The target was TrmO, a tRNA (N6-threonylcarbamoyladenosine(37)-N6)-methyltransferase from Methanosarcinaceae.

Target sequence, possibly a single domain: MSENNNDISIVMHPIGFVNNSISGPASAREKKDTESLIVLNSEYAEGLDSITDFEKIQVFFYFHLSEGFSMMQKRRYDGKVAGVFASRSPKRPNGIGVTVVDLLKVDDNILHVKGLDAINGTPVLDIKPYIPQ

Starting nanobody, numbered sequentially rather than by an antibody scheme: QVKLEESGGGLVQAGGSLRLSCAASGRTSSIFLTGWFRQTPGKERELVAAIFWRDDSTHYADSVKGRFTISRDNAKSTVYLQMNSLKPEDTAVYYCAAFDTGSMRFYWGPGTQVTVSS

Predicted structure:
Amino acid sequence: MSENNNDISIVMHPIGFVNNSISGPASAREKKDTESLIVLNSEYAEGLDSITDFEKIQVFFYFHLSEGFSMMQKRRYDGKVAGVFASRSPKRPNGIGVTVVDLLKVDDNILHVKGLDAINGTPVLDIKPYIPQ
Amino acid sequence: QVKLEESGGGLVQAGGSLRLSCAASGRTSSIFLTGWFRQTPGKERELVAAIFWRDDSTHYADSVKGRFTISRDNAKSTVYLQMNSLKPEDTAVYYCAAFDTGSMRFYWGPGTQVTVSS
Repeated sequence: MSENNNDISIVMHPIGFVNNSISGPASAREKKDTESLIVLNSEYAEGLDSITDFEKIQVFFYFHLSEGFSMMQKRRYDGKVAGVFASRSPKRPNGIGVTVVDLLKVDDNILHVKGLDAINGTPVLDIKPYIPQ
Repeated sequence: QVKLEESGGGLVQAGGSLRLSCAASGRTSSIFLTGWFRQTPGKERELVAAIFWRDDSTHYADSVKGRFTISRDNAKSTVYLQMNSLKPEDTAVYYCAAFDTGSMRFYWGPGTQVTVSS
């Protein structure tokens, strides 16, 4: 029997955070038409070069207020009990959220977006251009 | 684990100054970001200022730009909020919060009251 030390943890470092007027998860869906700022640490600002070639971007964020998860949950949009991966529930094994937003402008290390359903203070993990299939 | 404790709040006349401190203890080597938030009763908690620990870059809410300064003392794992030209509208409970990448969690202090009288 060999000692198993192949347990792998993946450590993610946020690149920034969300600044907006959305205070809680319940209001996030209702207020998604408001503008949010994505404030990056300045060391990542150079990575925004050419991001304005895209009208829409994907924002990957962490559900930092969510605790625990369930494999089966009632889906919000249709009320059906379904598996967590057939939903966008924050109560998931790894609390990663993703939202396609409108990119309004970029000011140095700050992205102005519309349609983000993340609450104020939410850590941002990554940004990618949205490329429709 | 990270523990945060705010200090420096109190009562001050409009136009005055206060300096808040947020002392971090525990495993502080993975702190990515510290922010100051404030909340008045019946209102939503709002971001006031934030500092990234890697390079000390900062961000401020529009309502406090030019009056408040966030800074960090590397040696003491302490973040400060210098609040100048205080207005009655700045009255709130001020919370510090730090995001730790080791646990992927925010840790919050218990808050400190700032009251600005006119």

Every structure and outcome here was computed, and none was measured.

The first design carried F32V in CDR1, and the modelled interface deteriorated. In the starting nanobody, the incumbent at this stage, Phe32 rested against the target's Pro14 and Ile15. With valine, the binder could not be placed reliably. The shorter side chain probably failed to reach the surface that the ring had covered.

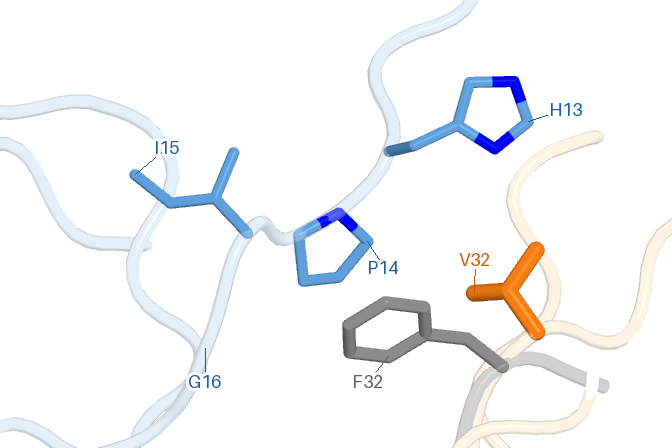
F32V beside target His13, Pro14, Ile15 and Gly16, with the old side chain gray, the new one orange and target residues blue. These views use one predicted model apiece and draw its polar contacts as dashes; a bond that most other predictions lack is treated as absent in the text.

L33I/D55L/F99Y was predicted to be harmful. In the incumbent, Leu33 of CDR1 touched target Phe17, Asp55 of CDR2 hydrogen-bonded to target Asn41, and Phe99 of CDR3 lay against target Pro14 and Pro123. Leucine cannot supply aspartate's side-chain hydrogen bond, but the variant had no dependable binding geometry, and blame could not be divided among the edits.

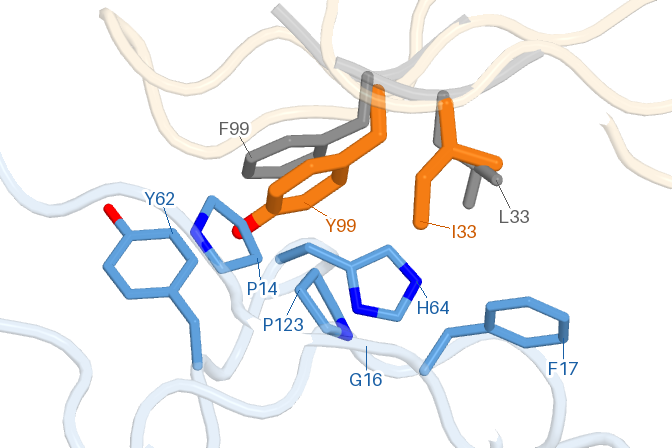
F99Y and L33I, overlaid on the earlier design's pose, near target Pro14, Phe17 and Pro123.

F106I, in CDR3, left predicted binding about the same. Isoleucine met the target's His64 and Gly121, just as phenylalanine had, so this contact apparently did not require an aromatic ring. The incumbent was retained.

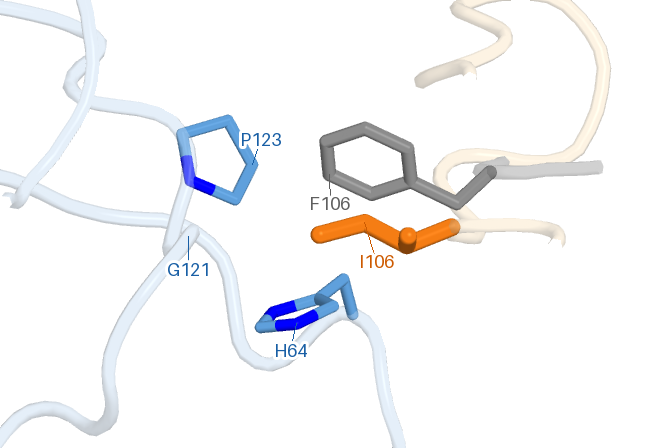
F106I with target His64, Gly121 and Pro123.

With A50V/R54T/M104Y, predicted binding was weaker. In the incumbent's CDR2, Ala50 sat against target Phe17 and Arg54 formed a salt bridge with target Glu43, while Met104 in CDR3 contacted target Tyr62. The edits removed that positive charge and added bulk at the other two sites. The resulting complex was too uncertain to show which change mattered.

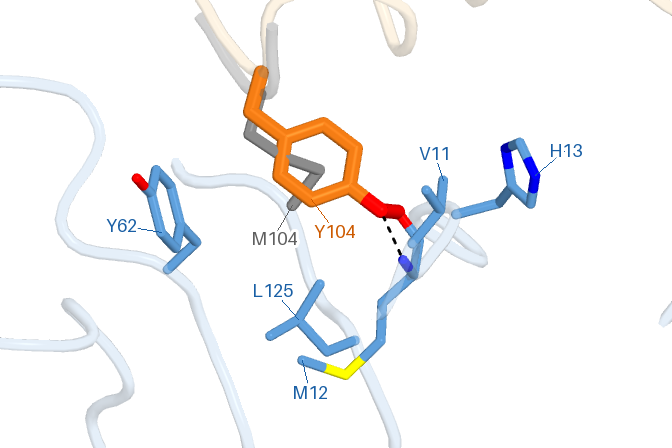
M104Y near target Met12, His13 and Tyr62.

F52T, in CDR2, was computed to be unfavorable. Phe52 had spread across the target's Gly16, Phe17, Leu40 and Asn41, and with threonine the binder found no well-defined position. A small, polar side chain would be expected to leave much of that patch uncovered.

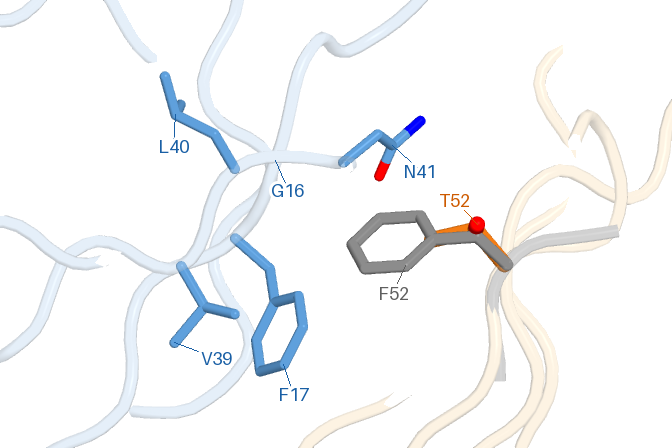
F52T with target Gly16, Phe17, Val39, Leu40 and Asn41.

The modelled interface deteriorated with F32I/R54Y/R105K. This design gave up the binder's ring against target Pro14 and Ile15 and its salt bridge to target Glu43, while keeping a positive charge at CDR3 position 105, where arginine had only grazed target Glu67. No trustworthy arrangement emerged. The result echoed F32V, although the isoleucine could not be singled out.

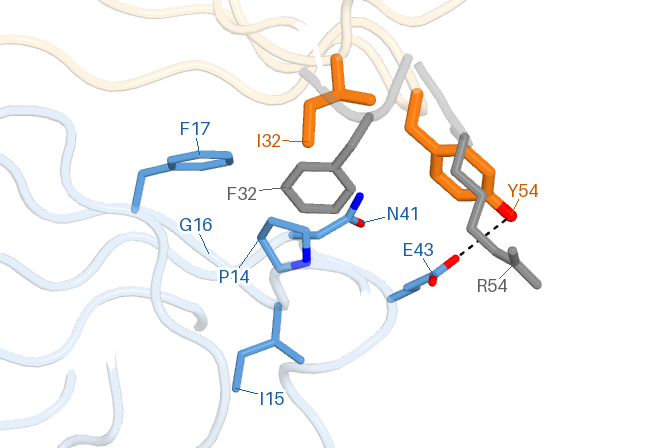
R54Y and F32I near target Pro14, Ile15, Asn41 and Glu43.

F52M was predicted to be harmful. The broad contact of Phe52 around target Phe17 and Leu40 again gave way to an uncertain placement. Since methionine is sizeable and nonpolar, hydrophobicity alone seemed insufficient. Together with F52T, this suggested a need for the flat, rigid face of a ring.

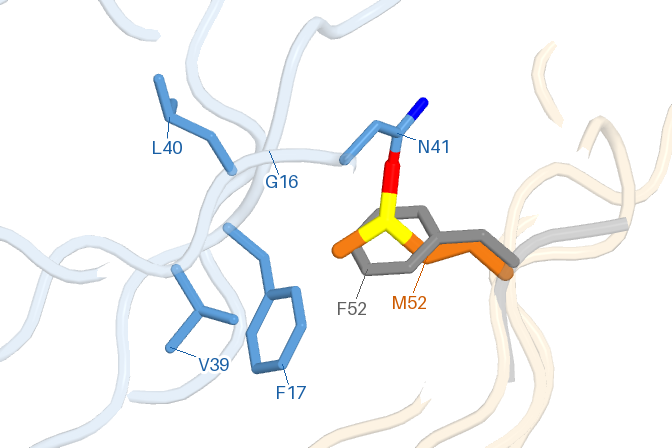
F52M with target Gly16, Phe17, Val39, Leu40 and Asn41.

F99Y on its own weakened predicted binding. Phe99 had lain against the target's Pro14 and Pro123, and adding a hydroxyl left the complex poorly defined. The group may have been crowded, or buried without a partner. This edit could have accounted for the result of L33I/D55L/F99Y, though that did not clear the other two.

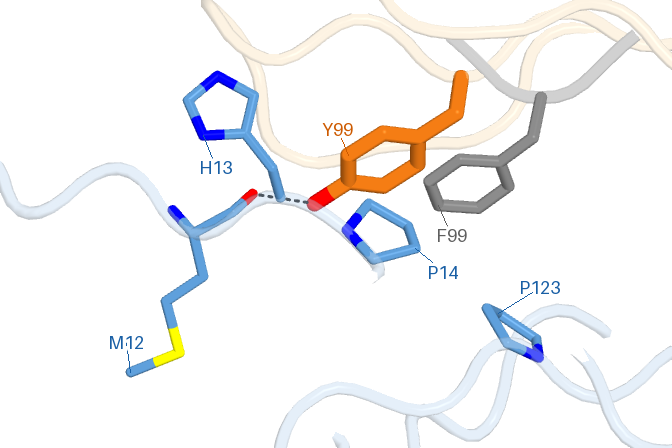
F99Y beside target Met12, His13, Pro14 and Pro123.

S57Q, in CDR2, was predicted to be harmless, with no clear gain. Ser57 had only brushed the target's Asn41 and Ser42, whereas the longer glutamine lay against Ser42 and hydrogen-bonded to it. Such a bond may do little more than replace one to water, at the cost of fixing a flexible side chain. The edit was not kept.

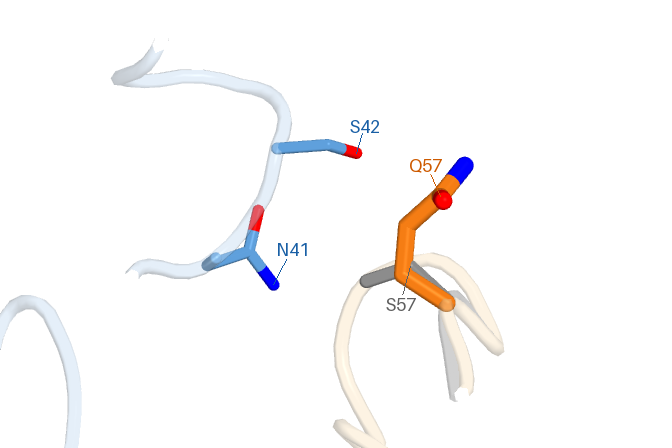
S57Q with target Asn41 and Ser42.

The modelled interface was essentially unchanged by F99I. Isoleucine kept the contact with target Pro123 and lost the one with Pro14. Read alongside F99Y, this suggested that staying nonpolar, or no longer than phenylalanine, mattered more here than being aromatic. The starting nanobody remained the incumbent.

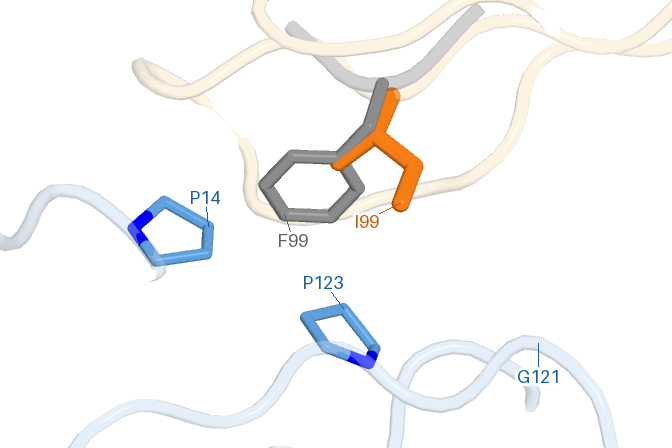
F99I with target Pro14, Gly121 and Pro123.

With F32W, the modelled interface improved. Tryptophan preserved phenylalanine's contacts with target Pro14 and Ile15, extended to Gly16, and hydrogen-bonded to the backbone of Pro14. The indole offers both a wider face and an NH donor, which plausibly suited a stretch of target with an accessible backbone carbonyl. This design became the incumbent, and Trp32 was carried forward.

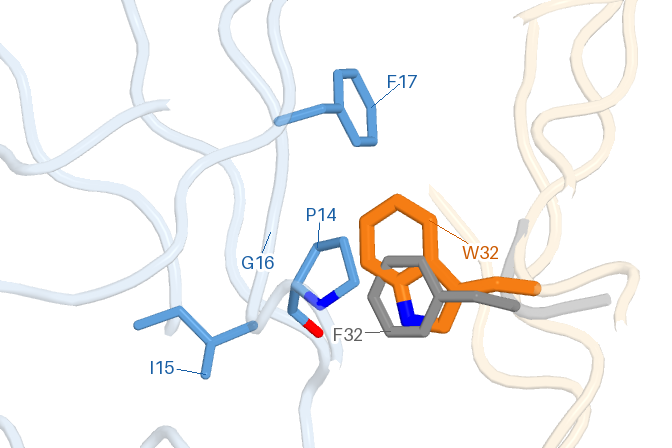
F32W with target Pro14, Ile15, Gly16 and Phe17.

L33F made predicted binding much weaker. Leu33 had nestled against target Phe17, and with phenylalanine no credible docked structure was obtained. The binder's Leu47, Ala50 and Phe52 had gathered around the same target ring in the starting model, so there may have been no room for a larger neighbor.

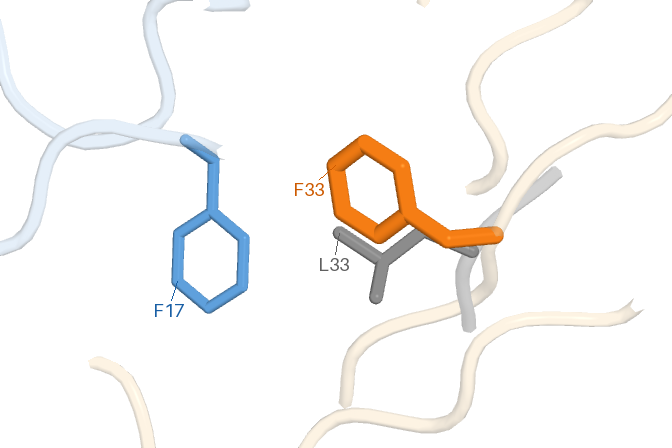
L33F beside target Phe17.

R54S/D56G/T101E was computed to be unfavorable. Ser54 traded arginine's salt bridge with target Glu43 for a hydrogen bond to target Asn41, and CDR2 position 56 made no lasting contact as either aspartate or glycine. In CDR3, Thr101 had touched target Pro14, whereas glutamate lay against target His13 and hydrogen-bonded to it. The new polar contacts may not have repaid the lost ones, but no edit was isolated, and none was kept.

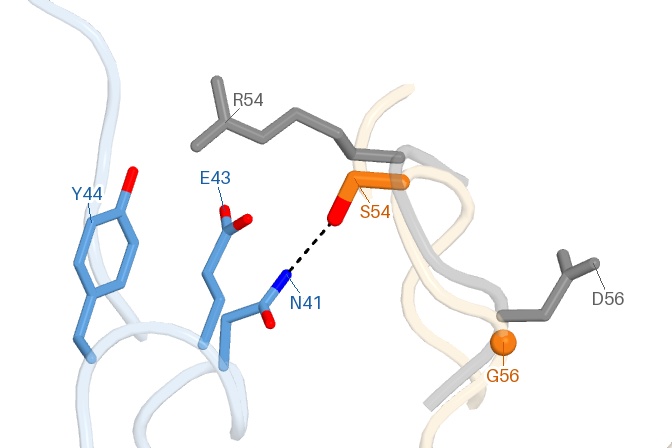
R54S and D56G near target Asn41, Glu43 and Tyr44.

M104L was predicted to be very harmful. Met104 had leaned on target Tyr62, and the leucine variant could not be positioned with any certainty. The two side chains are similar in size, so shape was the likelier cause. Methionine is unbranched and flexible, and may fit where leucine, or the tyrosine tried earlier alongside other edits, cannot.

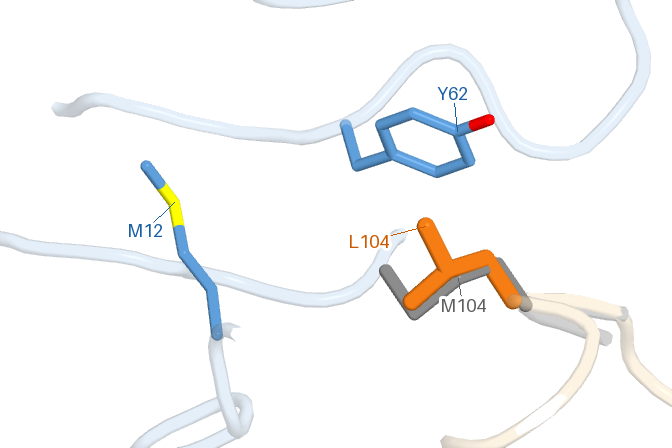
M104L with target Met12 and Tyr62.

For R54S/D56G/F106Y, predicted binding was much stronger. Tyr106 retained phenylalanine's contacts with target His64 and Gly121 and added a hydrogen bond to the Gly121 backbone. Ser54 replaced the salt bridge with hydrogen bonds to target Asn41 and Glu43, while Gly56 still had no consistent partner. The same CDR2 edits had been unfavorable in combination with T101E, which pointed to a benefit from F106Y, a cost from T101E, or both. Neither was tested alone. All three edits were carried into the new incumbent.

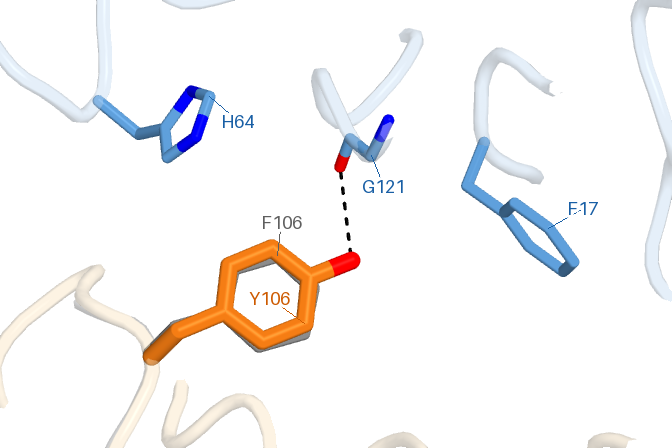
F106Y with target Phe17, His64 and Gly121.

The modelled interface deteriorated sharply with Y106L. Leucine still touched target His64 but lost both the packing and the backbone hydrogen bond at Gly121. Elsewhere, the binder's Ser54 lost its bond to Glu43, while Trp32 gained contact with Ile15 and Phe99 with Pro14, to no net benefit. Because isoleucine had matched phenylalanine earlier, with Gly121 still engaged, the drop probably reflected the loss of tyrosine's hold on that residue more than the loss of aromaticity itself. The incumbent stood.

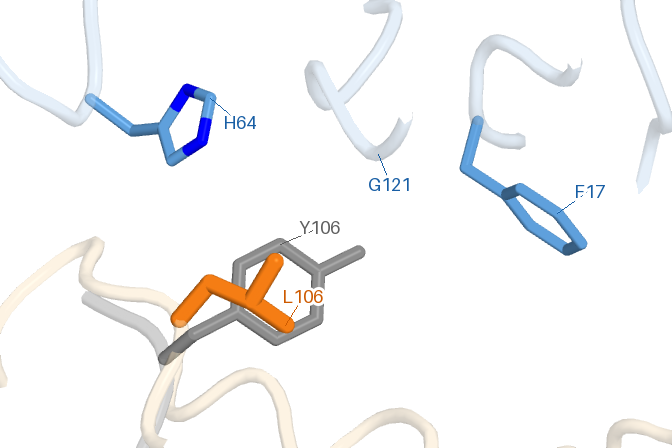
Y106L with target Phe17, His64 and Gly121.

The best design overall was F32W/R54S/D56G/F106Y. Its predicted binding was much stronger than that of the starting nanobody, and its interface was modelled with confidence.

Final sequence: QVKLEESGGGLVQAGGSLRLSCAASGRTSSIWLTGWFRQTPGKERELVAAIFWSDGSTHYADSVKGRFTISRDNAKSTVYLQMNSLKPEDTAVYYCAAFDTGSMRYYWGPGTQVTVSS

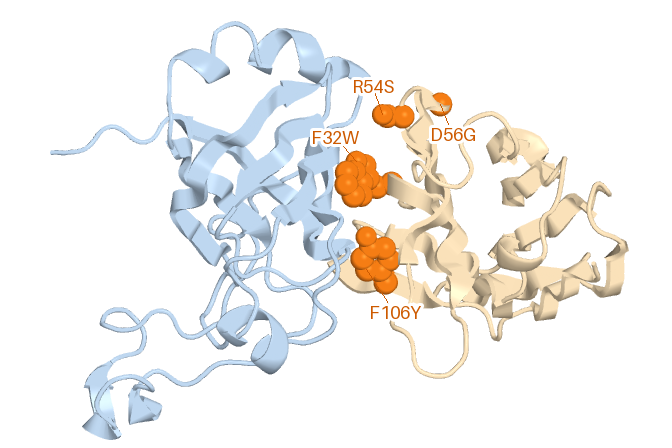
The whole final complex, with the target pale blue, the binder pale orange and the side chains that differ from the start as orange spheres.

For this target, the predictions favored a closely fitted nonpolar center with hydrogen bonds to the target backbone on its flanks. The binder's Leu33, Ala50, Phe52 and framework Leu47 surrounded target Phe17, with leucine preferred to phenylalanine at 33 and phenylalanine to threonine or methionine at 52. On the flanks, the models favored rings bearing a hydrogen-bond donor, namely Trp32 at target Pro14 and Tyr106 at target Gly121. Position 99 accepted phenylalanine or isoleucine against target Pro123, and position 104 did best with methionine against target Tyr62.

Around the edge, the final model had Ser54 and Ser57 bonding to target Asn41, Ser54 also to target Glu43, framework Glu44 to target Ser23, and Arg105 forming a salt bridge with target Glu67. The original salt bridge from Arg54 was dispensable in this combination, and Asp55 lay near the like-charged target Glu43, a possible liability left untested in the final design. The predictions argued against a small aliphatic residue at 32, extra bulk at 33, losing the ring at 52, tyrosine at 99, and leucine at 104 or 106. They also cautioned against assuming that a new hydrogen bond will help, since the one from Gln57 brought no clear gain.